Side Chains at the Interface of a Minibinder and a SixA Phosphatase

The target, a SixA phosphatase family protein from Photobacterium: MKLLYIVRHAKSSWDDPDLDDHDRPLNQRGLDNAADMAKRFSAWQALPQRILSSTAERAFQTAQFFEQALHPHPTELATTVGLYTDNAHEVVEIIQSVADEVDRLMVVCHNPAINELVARLGLKTENVPTCGVIVFAVHTQQWQAFGPENSQLLFFDYPKRLQ

The starting design, a helical minibinder of 83 residues: MKKHLSKEEREKIIEYALKAIVEYAKQNNLDIAALKKVWRKAFRSAPSEALIKIYEEAKKAFEEGDYDEFPPKALSAIVRGEQ

A model of the two together, with the target as the first chain:
Amino acid sequence: MKLLYIVRHAKSSWDDPDLDDHDRPLNQRGLDNAADMAKRFSAWQALPQRILSSTAERAFQTAQFFEQALHPHPTELATTVGLYTDNAHEVVEIIQSVADEVDRLMVVCHNPAINELVARLGLKTENVPTCGVIVFAVHTQQWQAFGPENSQLLFFDYPKRLQ
Amino acid sequence: MKKHLSKEEREKIIEYALKAIVEYAKQNNLDIAALKKVWRKAFRSAPSEALIKIYEEAKKAFEEGDYDEFPPKALSAIVRGEQ
């Protein structure tokens, strides 16, 4: 059984109008939420072997909080421009290209691709909040076979749970 | 030194843990039947040592009335049991 952790990046800043979208960093709320969720995630002892992030600054910063919180657990953090996309199909292709030795994979990327992807995988929600973490069981030995037919929701969490 | 659970003991623990999954699903407006199906499969493949830890975590969830931490702790027990 493989595990897939899908993370929507934390809240970003619009304060610097000179930055391209790709380079927008987290705002203060985003920094606080990323730290809190990473700490909560590390306490669950759910230990990804690899974190693959969009190259966008807001996604990479979010991924760094998770990677840092997992120390000293050996986790590989890498980036790909392929996750800087609005298209769920492109996210699926990136996941399907991951080495089969990876059994626990985290991806950090963007809406609306995440909303569409998790809906296809069986999560009924109107929106995945920033810094939301969705965890799927993936019943395959090869990431190339990853899809709705072999993926089942295990749990979903985010900075502010329903009250 | 009992590391081993009987088939009956395993199934009792699994059904107890699934009740905690049902409460988690209710609290979070998630699909109860879908979550029961995936977690039953995960629990049935888990070693007895993991099921013992899962039972302890389910007991804590019922005592506290807060089920949000049960699925991640149950998953951790399963993953560690595979090591």

The site centred on the target's strand from Q152 to D157, which includes the hydrophobic L153, L154, F155 and F156. Around it lay the target's L3, R104 and H139, and W44 with the loop that follows it. All structures and binding effects described here were inferred by computation, and none was observed experimentally. Each variant carried one binder mutation and was compared with the incumbent, the best design up to that point.

The first variant was L75N, in the binder's fourth helix, where leucine had rested against the target's L3, L154 and F155. The modelled interaction became far weaker, and the binder could not be placed reliably. Asparagine is close to leucine in size, but its amide needs hydrogen-bond partners, which this hydrophobic patch probably could not supply.

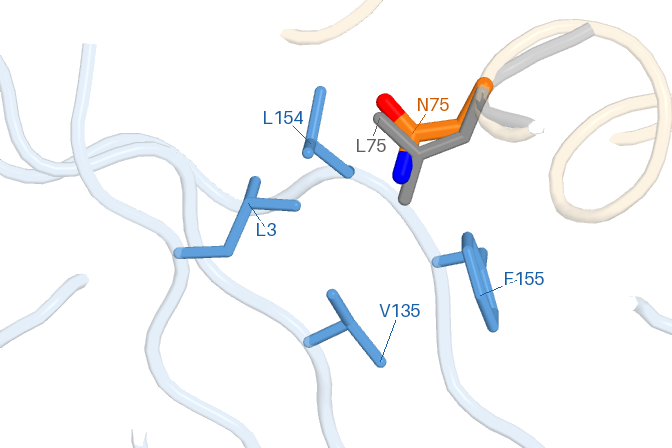
L75N laid onto the earlier pose near the target's L3, V135, L154 and F155, with the old side chain gray, the new one orange and target residues blue. These views use one predicted model apiece and draw its polar contacts as dashes; the text follows the consensus of the predictions, so the two can differ.

Y24D altered the first helix. The tyrosine had lain against the target's F155 and hydrogen-bonded to the backbone of F156. Predicted binding weakened sharply, leaving no trustworthy arrangement of the complex. Aspartate was presumably too short to reach that backbone, and it had no ring to cover F155.

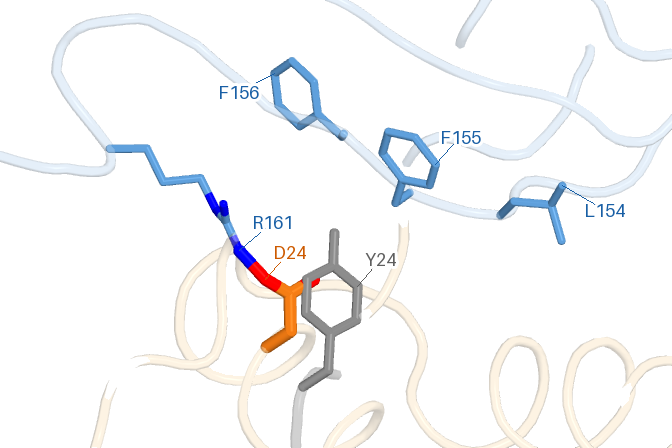
Y24D beside the target's L154, F155, F156 and R161.

In the second helix, W39V replaced a tryptophan that both contacted the target's L154 and hydrogen-bonded to its backbone. The modelled interaction was much weaker, and the binder's position became uncertain. Valine keeps hydrophobic character, so the likely losses were the reach of the indole ring and its NH donor.

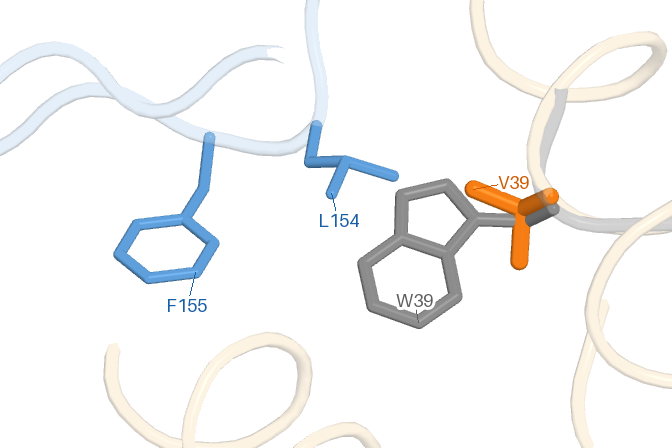
W39V laid onto the earlier pose, with the target's L154 and F155.

V79A trimmed a fourth-helix valine that had leaned on the target's R104. The result was a far weaker modelled interaction. The alanine only grazed the target's A46, and the binder's L75 lost contact with F155, suggesting that the valine had helped seat this part of the helix.

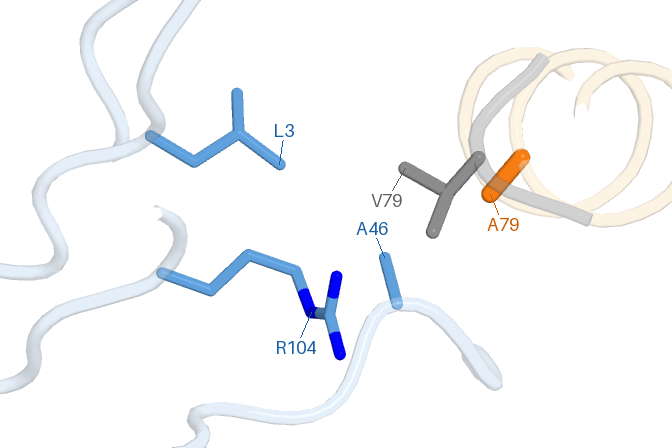
V79A among the target's L3, A46 and R104.

Next came L35K, at a second-helix leucine in contact with the target's L154. Predicted binding was greatly weakened, and no dependable binding geometry emerged. Lysine probably brought its charge into a nonpolar contact, where shedding water is costly.

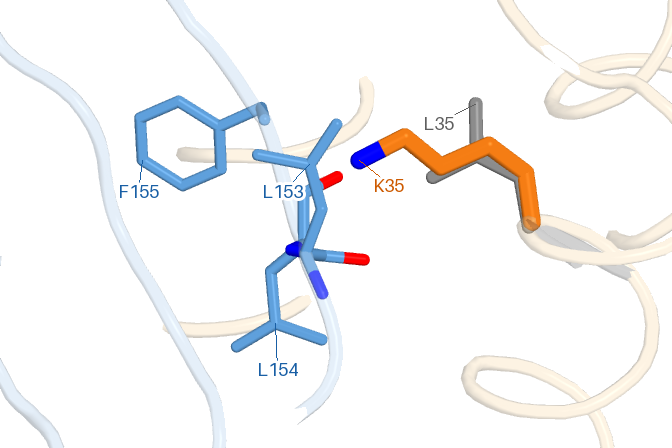
L35K laid onto the earlier pose, near the target's L153, L154 and F155.

P71D changed a fourth-helix proline that sat against the target's F155. The modelled interaction weakened by a wide margin, with the binder's placement left in doubt. A carboxylate is a poor substitute for a nonpolar ring beside phenylalanine, and proline's rigidity may also have mattered.

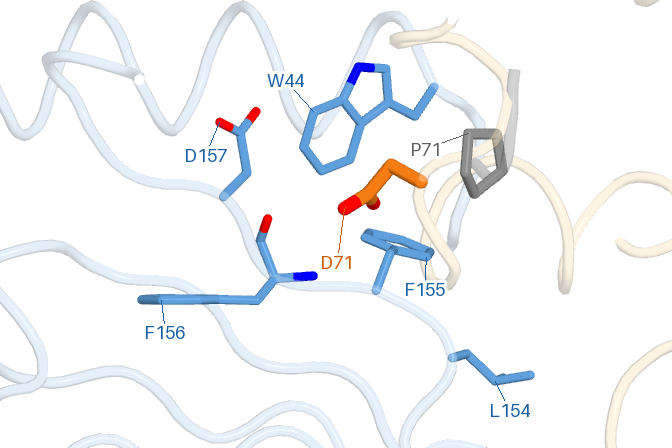
P71D laid onto the earlier pose, with the target's W44 and L154 through D157.

V38H put histidine in place of a second-helix valine that touched the target's Q152 and L154. The modelled interaction came out far weaker, without a credible structure for the complex. The larger, more polar ring may not have fitted so close to the strand.

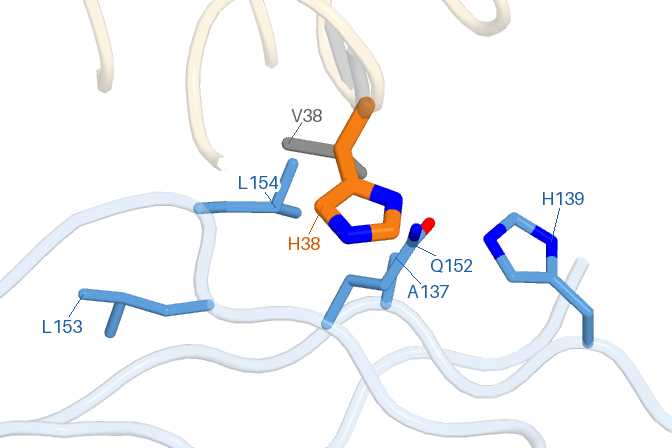
V38H laid onto the earlier pose, near the target's H139, Q152 and L154.

K41R exchanged one positive side chain for another in the second helix, where lysine had lain against the target's H139. The modelled interaction grew stronger, and this variant became the incumbent. Arginine touched the same histidine. Its flat guanidinium group may suit the ring better, although the contacts alone did not explain the gain.

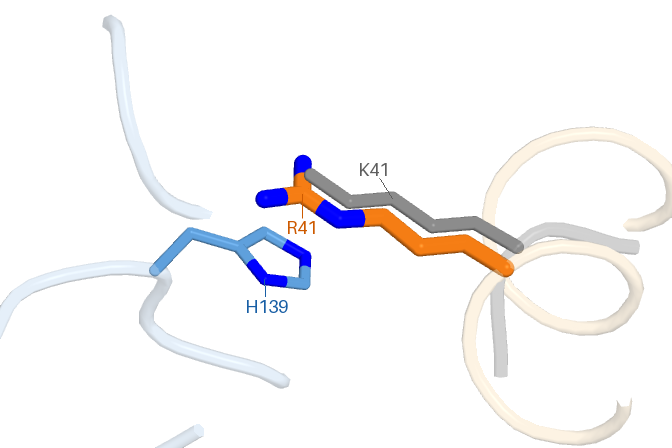
K41R beside the target's H139.

V38A, made on the design carrying R41, returned to the valine lying against the target's Q152 and L154. Predicted binding strengthened, and the mutation was kept. Alanine retained Q152 but lost L154, while the binder's L30 lost contact with the target's L153. Fewer contacts do not account for a gain, but together with V38H the result suggested a cramped position. Alanine's preference for helices may have helped too.

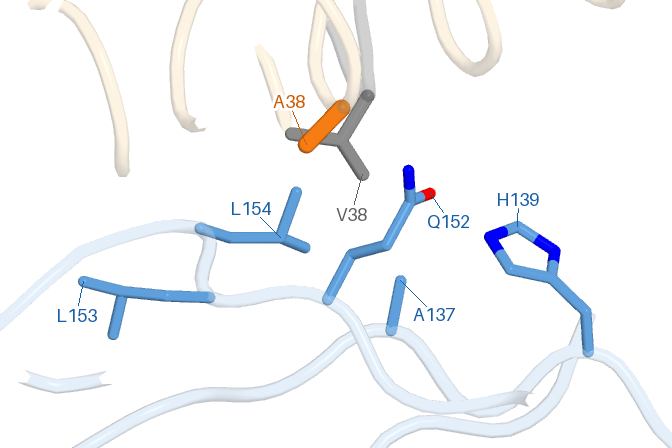
V38A near the target's H139, Q152, L153 and L154.

F62L lay in the third helix, where phenylalanine had made no consistent contact with the target. The modelled interaction was essentially unchanged, so the incumbent stayed. Leucine also stood clear of the target and presumably filled a similar hydrophobic role within the binder.

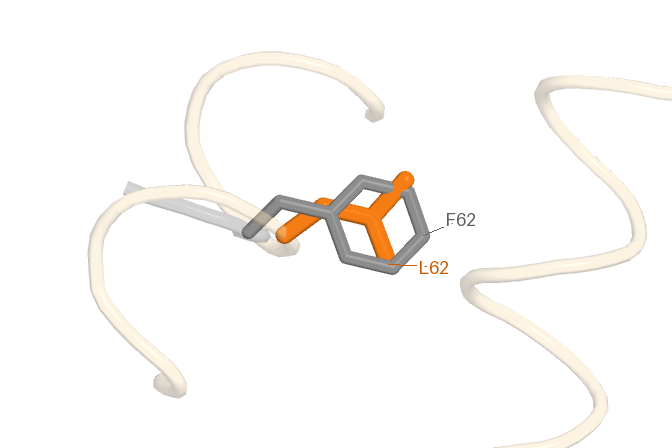
F62L, with no target residue close enough to be drawn.

K7Q removed a charge from the first helix, at a lysine with no lasting target contact. Predicted binding stayed about level, and the mutation was set aside. Glutamine formed no steady contact either, so the position was probably too remote to matter.

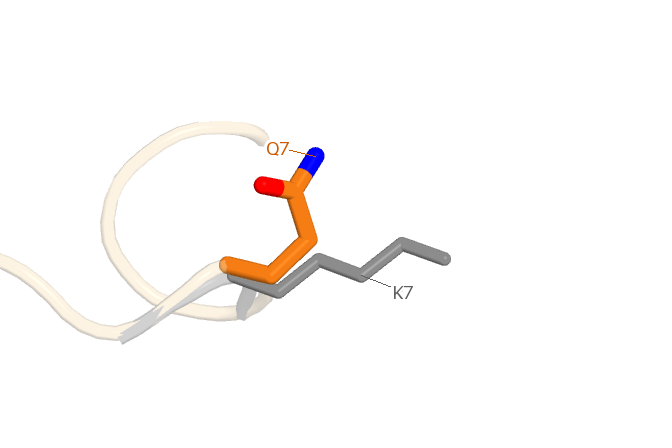
K7Q, with no target residue near enough to show.

E69F replaced a fourth-helix glutamate that, in the incumbent, hydrogen-bonded to the target's W44. The modelled interaction held roughly steady, and glutamate was retained. Phenylalanine merely brushed W44, which suggested that the hydrogen bond was dispensable and that the new ring added little.

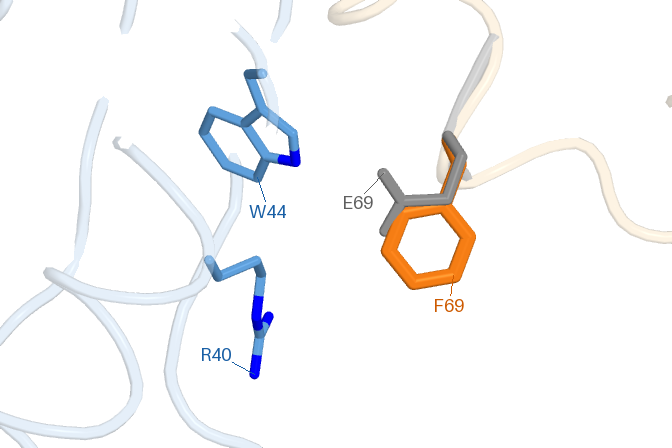
E69F beside the target's R40 and W44.

Further along that helix, S76G removed a serine side chain that hydrogen-bonded to the backbone of the target's W44. A stronger modelled interaction followed, making this the new incumbent. Glycine lightly touched the target's W44, Q45 and A46. Meanwhile the binder's E69 gained a salt bridge to the target's R40, though it also came near the like-charged D157. Removing the side chain may have let the helix settle more favorably against the target.

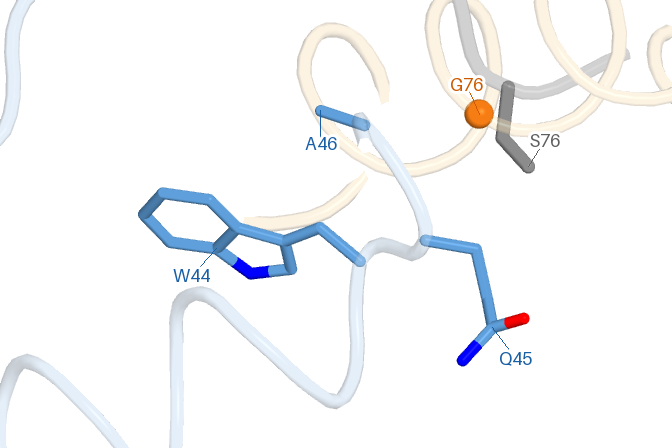
S76G next to the target's W44, Q45 and A46.

K37M changed a second-helix lysine that only skimmed the target's Q152. Predicted binding hardly moved, and the lysine stayed. Methionine made the same glancing contact, so charge seemed unimportant at this edge of the site.

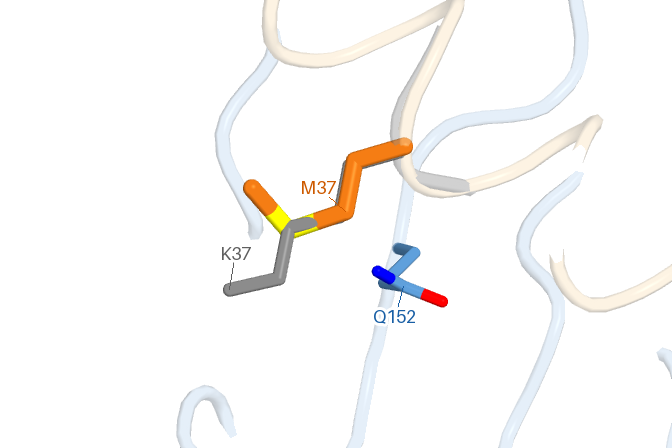
K37M beside the target's Q152.

L35M revisited the second-helix leucine, which now contacted the target's L153 and L154. The modelled interaction was about as strong as before, and the incumbent remained. Methionine kept both contacts, and the binder's L30 regained L153. Read alongside L35K, this suggested that the position tolerated a long, flexible side chain provided it was nonpolar.

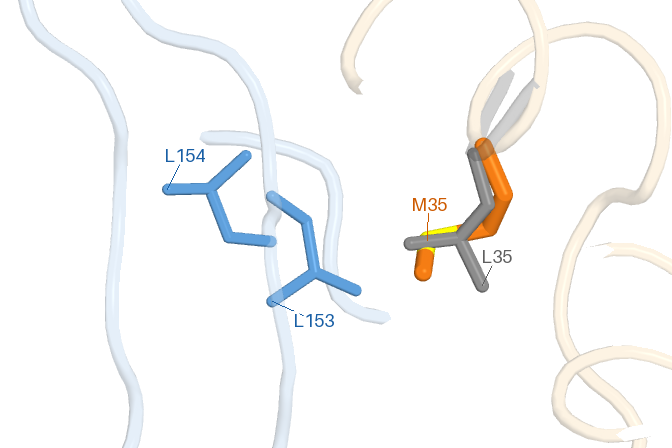
L35M with the target's L153 and L154.

D68N neutralized a fourth-helix aspartate that formed a salt bridge with the target's K160. There was no appreciable change in the modelled interaction, and the mutation was not adopted. Asparagine rested against the target's R161 instead, and the binder's E69 lost its bridge to R40. These ion pairs probably contributed little overall, as is common where water competes for the charges.

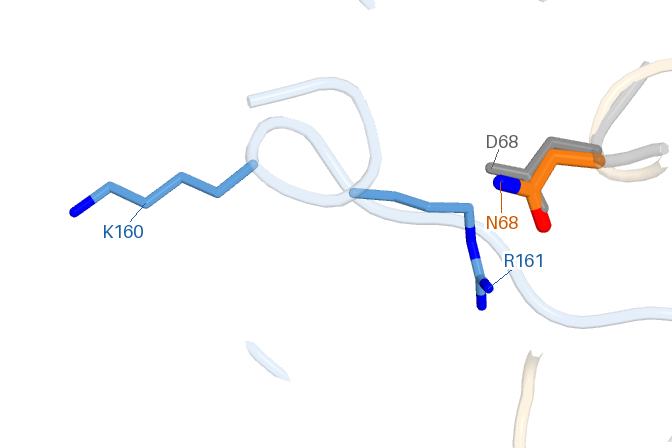
D68N near the target's K160 and R161.

The best design overall carried K41R, V38A and S76G. Its modelled interaction was far stronger than that of the starting design, and its interface was predicted with confidence.

The final sequence: MKKHLSKEEREKIIEYALKAIVEYAKQNNLDIAALKKAWRRAFRSAPSEALIKIYEEAKKAFEEGDYDEFPPKALGAIVRGEQ

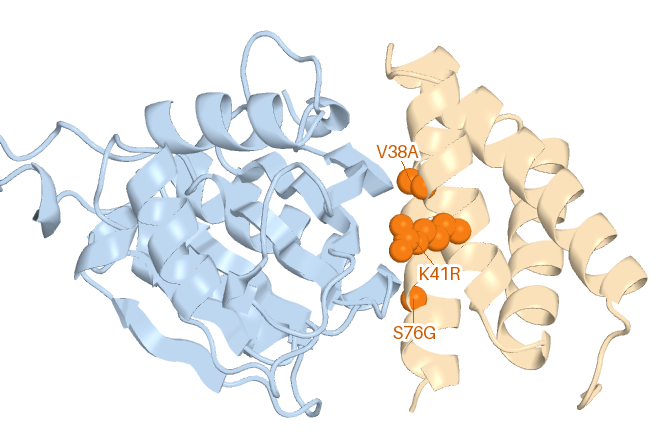
The whole final complex, with the target pale blue, the binder pale orange and the side chains that differ from the start as orange spheres.

For this target, the predictions favor a binder that covers L154 and F155 with nonpolar side chains and hydrogen-bonds to the backbone of their strand. Binder positions 24 and 39 do both jobs, using tyrosine and tryptophan. Around them, the predictions favor leucine or methionine at 35, proline at 71 and leucine at 75, with valine at 79 against the target's R104. They prefer small residues at two places, alanine at 38 and glycine at 76, and arginine over lysine at 41, facing the target's H139. Binder positions 7, 37, 62, 68 and 69 appear tolerant of the changes tried, and the salt bridges seem secondary. What the predictions disfavor is putting charge or an amide into the hydrophobic patch, shortening the side chains at 24, 39 or 79, and crowding position 38.